Designing a nanobody against a YARHG domain

The surface this nanobody covers on its target, a YARHG domain-containing protein from Butyrivibrio, is built of helices and loops, with aromatic side chains set among charged ones. All structures and binding outcomes here come from computer prediction, and none was measured in an experiment.

Target: MTEADLMWLSAQELTYARNEIYARHGFIFKSDELNEYFGSKSWYYPNPEFDGTLYGIEKSNALFIKDYQEKYNLQYKPN

Starting nanobody: QVQLVESGGGLVQPGGSLRLSCAASGFTINYYAMGWYRQAPGKQRELVARFEPPDDEDYADSVKGRFTISGDNAKNTVYLQMNSLKPEDTAVYYCNAESSYRRSGGRGENYWGQGTQVTVSS

Folding the sequences together gives this model.
Amino acid sequence: MTEADLMWLSAQELTYARNEIYARHGFIFKSDELNEYFGSKSWYYPNPEFDGTLYGIEKSNALFIKDYQEKYNLQYKPN
Amino acid sequence: QVQLVESGGGLVQPGGSLRLSCAASGFTINYYAMGWYRQAPGKQRELVARFEPPDDEDYADSVKGRFTISGDNAKNTVYLQMNSLKPEDTAVYYCNAESSYRRSGGRGENYWGQGTQVTVSS
Repeated sequence: MTEADLMWLSAQELTYARNEIYARHGFIFKSDELNEYFGSKSWYYPNPEFDGTLYGIEKSNALFIKDYQEKYNLQYKPN
Repeated sequence: QVQLVESGGGLVQPGGSLRLSCAASGFTINYYAMGWYRQAPGKQRELVARFEPPDDEDYADSVKGRFTISGDNAKNTVYLQMNSLKPEDTAVYYCNAESSYRRSGGRGENYWGQGTQVTVSS
């Protein structure tokens, strides 16, 4: 993943892209906004056993997006 | 029984470091927003650092770059690493755990520890 992959995304889009990595493993979000957004997806299956730990490329991508958001002041806090 | 127990506070010189620990029992920390708050005499309690699962960290502007929140799920413990301490960091530091309304069946649960004193003085 490079900055070019992210440069046209809004703070909200970046936050959703980052959290989709967790959602695809069935992470159960505390945020009402994220829960409603991902809960509407046909591919989302809540998994209480998933504790949010990522490995490999998924971990690298989640961290890259998070670091990019911090570098450019693109934080978005979902409800 | 839910319990949060802080430790690691003390007296330290300006520029020094401390690591606070918050051991949780009665719930698992990985699905709670875990946070550190502080209250100096005569001041309102203020947020210092907060971790919102799965990966969101938030810091007060006054501590950014100096303090780091972290967790160890195996030990069910949350930490606050405090570096480059200043006299204005002197306060009682409290651990907090907060659940969402969705998970707690209505009102969000909000748990506090007893606090640990941090004093930064020469």

Residues are numbered sequentially along each chain, not by an antibody scheme. Every change is to the nanobody, whose binding loops are CDR1, CDR2 and CDR3. Each trial is compared with the reference, the best design so far, which is initially the starting nanobody.

1. In CDR2, P54 rests on target Y22, F27 and F29, while R103 in CDR3 packs on target I28 and hydrogen-bonds to its backbone. What does P54→V + R103→S do? Result: The variant is predicted to bind far worse, with no reliable pose. Valine may fit the aromatic patch less well than proline's ring, though the shortened R103 could also matter.

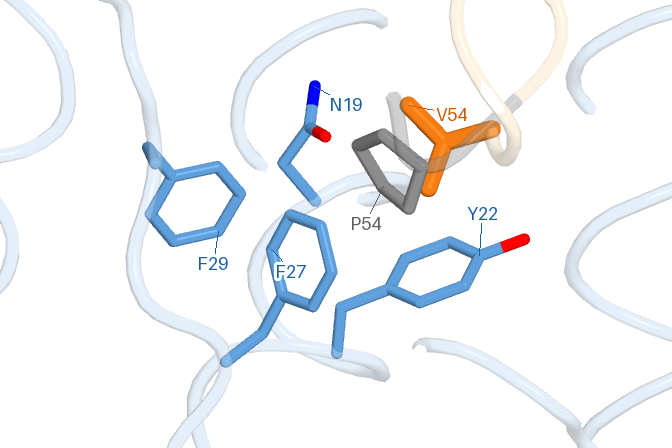
P54→V beside target Y22, F27 and F29, with the old side chain gray, the new one orange and target residues blue. Dashes in these pictures mark polar contacts in a single prediction; some don't hold up in repeat predictions, and the text doesn't count them.

2. R50 in CDR2 sits near a like charge, target K30, and R103 holds target I28. How does R50→H + R103→G fare? Result: Predicted binding is worse, and the placement is uncertain. Any relief from repulsion apparently fails to offset what the two arginines provided.

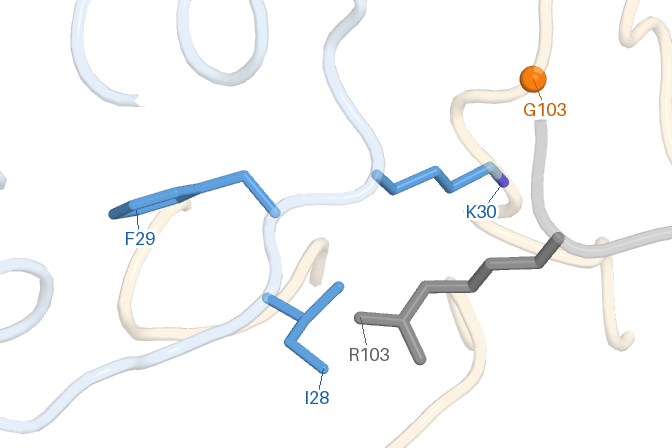
R103→G overlaid on the reference pose, near target I28, F29 and K30.

3. In CDR3, E98 forms a salt bridge with target K30, and R102 forms one with target D32 while touching target N35. What follows from E98→W + R102→N? Result: No dependable pose emerges, and the design is predicted to bind far worse. Removing both charges probably costs those pairings.

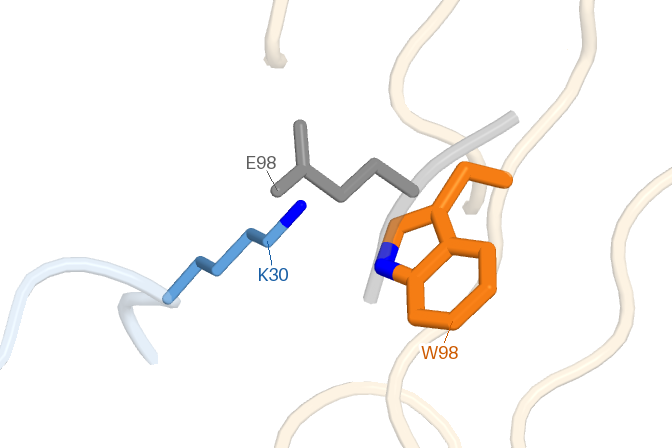
E98→W beside target K30.

4. CDR3's S99 grazes target K30, and S100 packs against it. What happens with S99→G + S100→P? Result: Predicted binding is about the same, so the reference stays. Neither new residue keeps a steady contact. Nanobody Y101 takes up packing on target K30 as E52 leaves it, and R102 loses its bridge to target D32. Gains and losses may cancel.

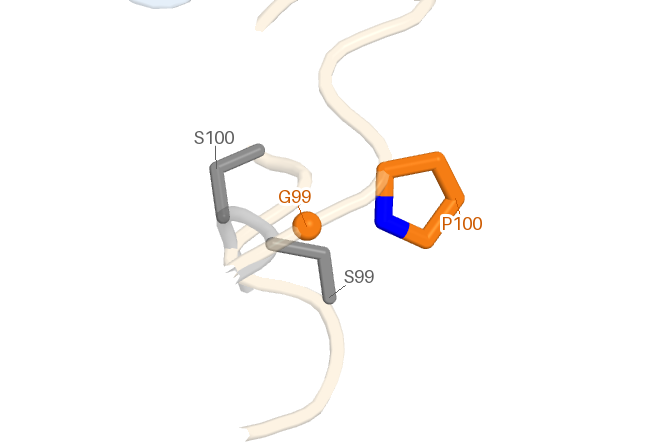
S99→G + S100→P, with the old binder overlaid on the new pose and no target residue close enough to draw.

5. In CDR2, D56 brushes target R18, and E57 pairs with target K66. What is the effect of D56→G + E57→D? Result: The pair is predicted to bind far worse and cannot be placed with confidence. Aspartate may be too short to reach the lysine, while glycine removes a charge and may loosen the loop.

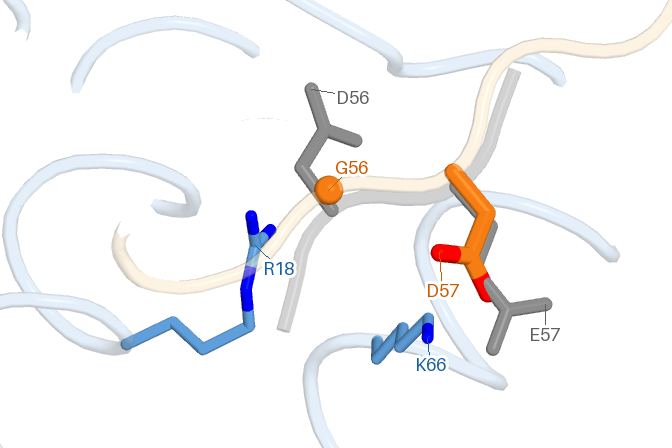
D56→G + E57→D overlaid on the reference pose, near target R18 and K66.

6. A33 in CDR1 lightly touches target K30. D55 in CDR2 forms a salt bridge with target R18 and hydrogen-bonds to target Y22 and, through its backbone, to target K66. How does A33→G + D55→L compare? Result: Modelled binding is far worse, without a settled pose. Leucine can supply neither the charge nor the side-chain hydrogen bond, making it the likelier cause.

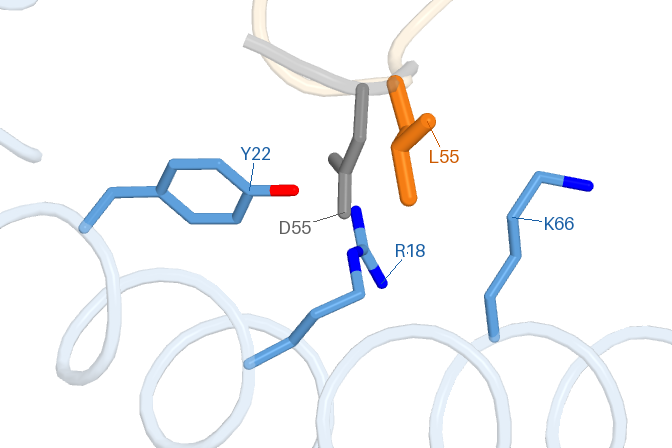
D55→L among target R18, Y22 and K66.

7. CDR1's N30 lies against target D51, and CDR2's E52 against target K30. What comes of N30→R + E52→D? Result: This design is predicted to bind far worse, and its pose is uncertain. The charges look complementary, so side-chain length may be the problem, but the contacts do not explain it.

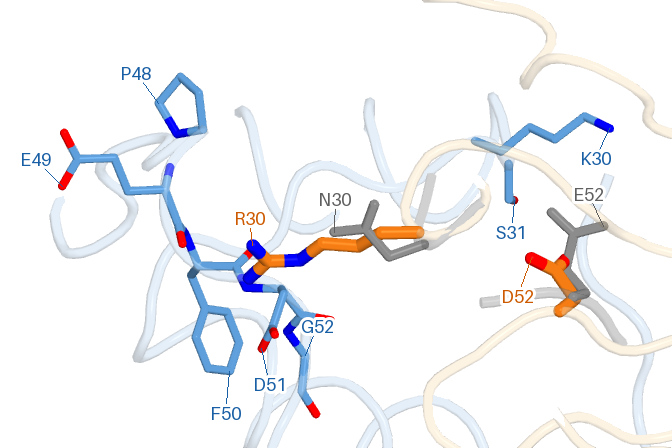
N30→R + E52→D overlaid on the reference pose, near target K30 and D51.

8. E57 pairs with target K66, and R103 lies on target I28. What does E57→W + R103→W bring? Result: Far worse binding is predicted, with no trustworthy pose. Tryptophan cannot replace the salt bridge, and two bulky rings may be hard to accommodate.

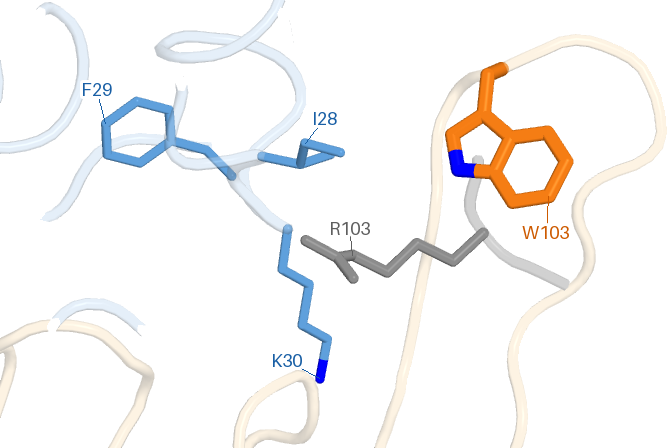
R103→W overlaid on the reference pose, near target I28, F29 and K30.

9. Y31 in CDR1 hydrogen-bonds to the backbone of target P48 and F50, while D55 engages target R18, Y22 and K66. How does Y31→H + D55→W turn out? Result: The variant finds no clear placement and is predicted to bind far worse. Loss of the aspartate's polar network is a plausible cause, although histidine may contribute.

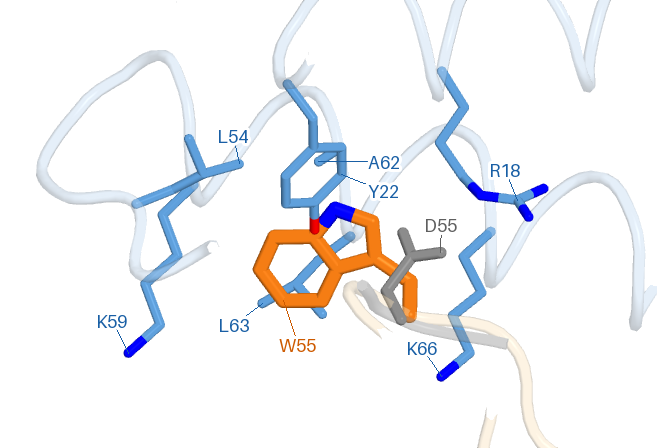
D55→W overlaid on the reference pose, near target R18, Y22 and K66.

10. A33 skims target K30, and S100 rests against it. What happens with A33→E + S100→W? Result: The design is predicted to bind better and becomes the reference. E33 forms a salt bridge with target K30, W100 packs on target F29 and K30, and nanobody N30 gains a hydrogen bond to target D51. The new charge pair and broader packing seem to outweigh losses, including nanobody E98's bridge to the same lysine.

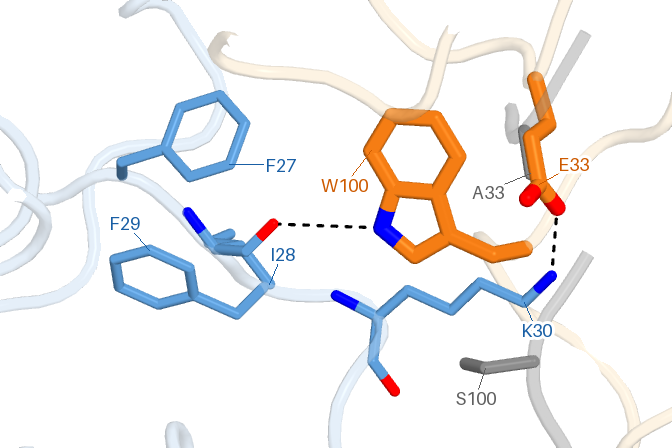
A33→E + S100→W beside target F27, I28, F29 and K30.

11. Y31 now packs on target F27, F50 and D51 as well as bonding to the target backbone, while CDR2's P53 just grazes target F27. What does Y31→F + P53→R do? Result: Predicted binding is better, and both changes join the reference. F31 gives up the hydrogen bonds and packs on target E49 and D51, while R53 bonds to the backbone of target D51. Nanobody E98 regains its salt bridge, and E57 adds a backbone hydrogen bond with target K77. Arginine's reach and charge may suit this acidic loop, though neither change is tested alone.

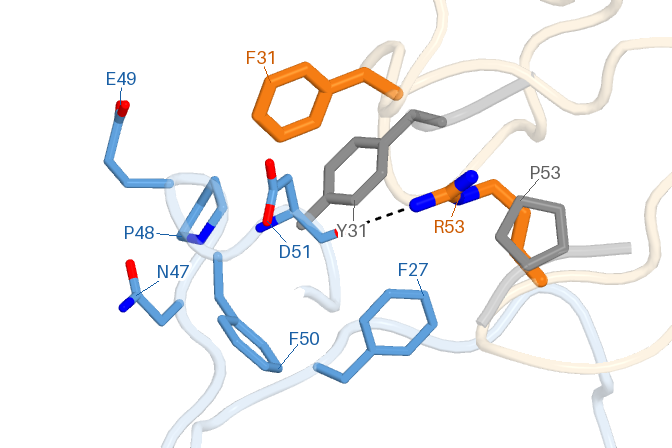
Y31→F + P53→R beside target F27, E49, F50 and D51.

12. In this reference, D56 forms salt bridges with target R18 and K77, and R102 contacts target D32 and N35. How does D56→Y + R102→K fare? Result: It is predicted to bind worse. Y56 hydrogen-bonds to target N19 and packs on target P78, but K102 finds no steady partner. The new contacts probably fail to repay the lost charge pairs.

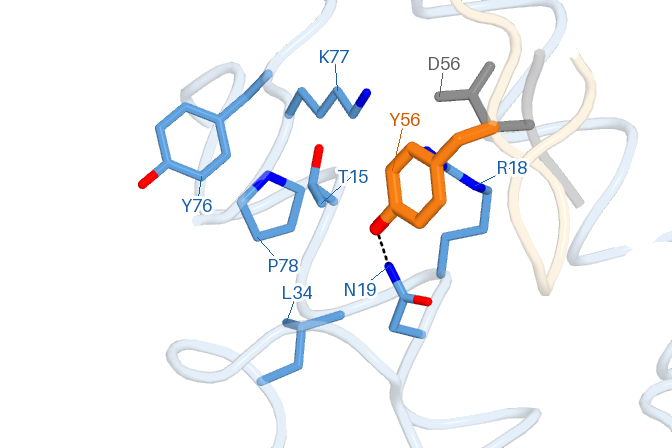
D56→Y near target R18, N19, K77 and P78.

13. E33 pairs with target K30, while W100 covers target F29 and K30 and bonds to the backbone of target I28. What follows from E33→A + W100→G? Result: The prediction is for far worse binding, with no reliable pose. Stripping both side chains probably leaves too little hold around the lysine.

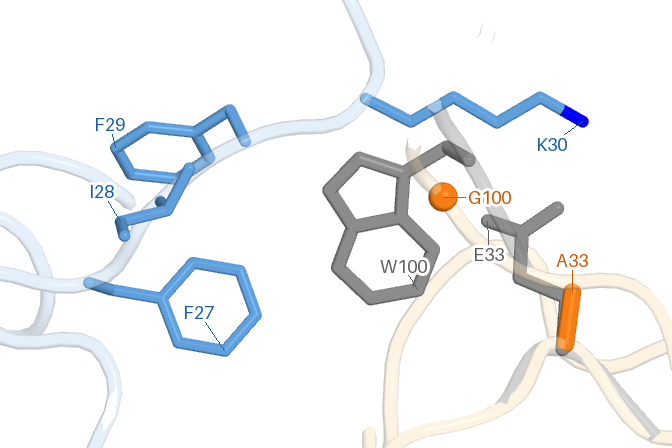
E33→A + W100→G overlaid on the reference pose, near target I28, F29 and K30.

14. P54 sits on the target's aromatic patch, and D55 pairs with target R18. What is the effect of P54→I + D55→L? Result: The variant is predicted to bind far worse, its placement unresolved. Hydrophobic bulk seems a poor substitute for proline's shape and aspartate's polar bonds.

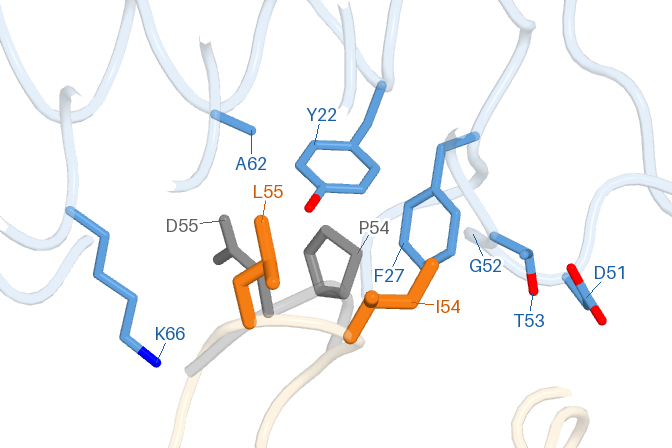
P54→I + D55→L overlaid on the reference pose, near target Y22, F27 and K66.

15. F31 rests on target E49 and D51, and E33 pairs with target K30. How does F31→T + E33→A compare? Result: Computed binding is far worse, and no pose is convincing. CDR1 loses both a ring and a charge, and either could matter.

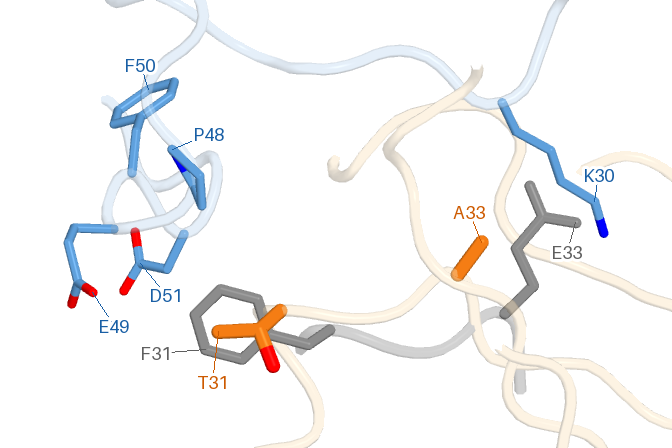
F31→T + E33→A near target K30, E49 and D51.

16. D55 engages target R18, Y22 and K66, while R103 now bonds to the backbone of target P48. What comes of D55→S + R103→H? Result: This pair is predicted to bind worse. S55 hydrogen-bonds to target R18, packs on target Y22 and keeps the backbone bond to target K66, but H103 has no lasting contact. A small polar residue seems to preserve part of aspartate's role, without the salt bridge.

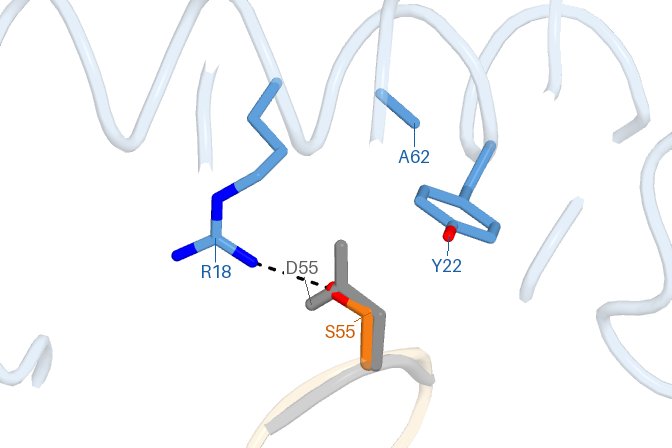
D55→S beside target R18, Y22 and A62.

17. P54 touches target Y22, F27 and F29, and W100 lies over target F29 and K30. What does P54→L + W100→E bring? Result: With no dependable pose, the design is predicted to bind far worse. Replacing proline again may disturb the CDR2 turn, though the change at 100 cannot be excluded.

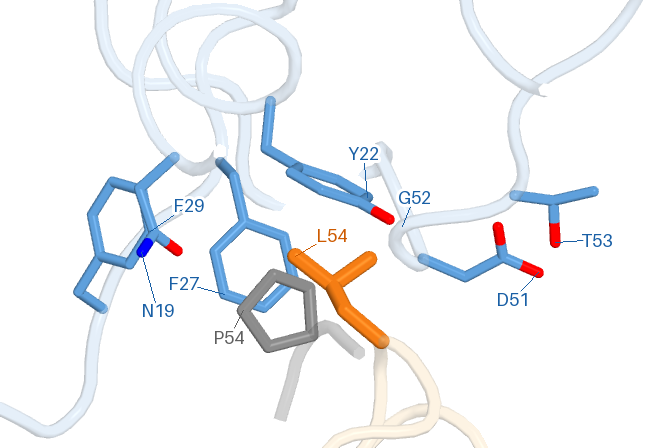
P54→L overlaid on the reference pose, near target Y22, F27 and F29.

18. S99 has no steady target contact, while W100 touches target I28, F29 and K30. What happens with S99→G + W100→P? Result: The variant is predicted to bind better and becomes the reference. Neither new residue holds the target, but nanobody Y101 packs on target K30, R102 bonds to the backbone of target P48, and F31 adds packing on target F50. Flexible glycine beside rigid proline may reshape CDR3. The same two residues made no clear difference in trial 4, so their value seems to depend on the changes adopted since.

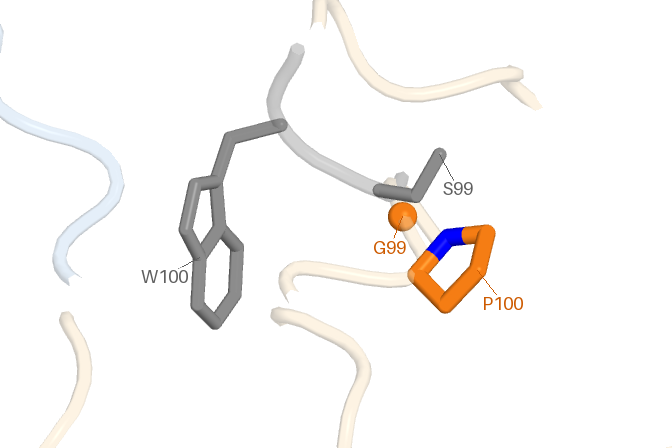
S99→G + W100→P, with the old binder overlaid on the new pose and no target residue close enough to draw.

19. E33 pairs with target K30, and R103 now only brushes target I28. How does E33→K + R103→S turn out? Result: Predicted binding is far worse. The pose shifts, K33 lies against target K30, S103 has no steady contact, and nanobody N30 loses target D51. Nanobody R53 also ends up near the like-charged target R18. Turning a salt bridge into repulsion is the likely cause, though not an isolated one.

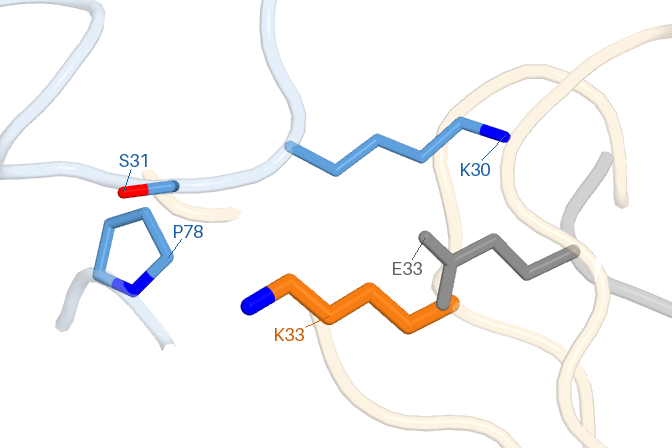
E33→K near target K30, S31 and P78.

The best design comes from trial 18 and carries Y31→F + A33→E + P53→R + S99→G + S100→P. It is predicted to bind far better than the start, with a confidently modelled interface.

Final nanobody: QVQLVESGGGLVQPGGSLRLSCAASGFTINFYEMGWYRQAPGKQRELVARFERPDDEDYADSVKGRFTISGDNAKNTVYLQMNSLKPEDTAVYYCNAEGPYRRSGGRGENYWGQGTQVTVSS

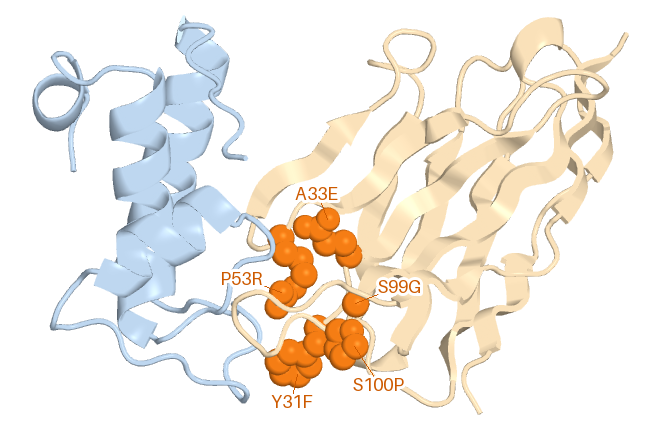
The final complex, with the target pale blue, the nanobody pale orange and side chains that differ from the start as orange spheres.

What does this target want from a binder? The predictions favor proline at nanobody position 54, against target Y22, F27 and F29, followed by acidic D55, D56 and E57 facing target R18 and K66. They also favor glutamates around the target's other lysines: nanobody E33 and E98 for K30, and E52 for K77. Nanobody Y101 adds packing on target K30, perhaps positioned by G99 and P100. The target loop from P48 to D51 is met by nanobody N30, an aromatic ring at 31, and arginines at 53 and 102.

The predictions disfavor branched hydrophobic residues at nanobody position 54, large hydrophobic ones at 55, and alanine or lysine in place of E33. Every variant replacing nanobody R103 also fares worse, despite its slight final contact. Because all changes come in pairs, each preference for a single position remains an inference.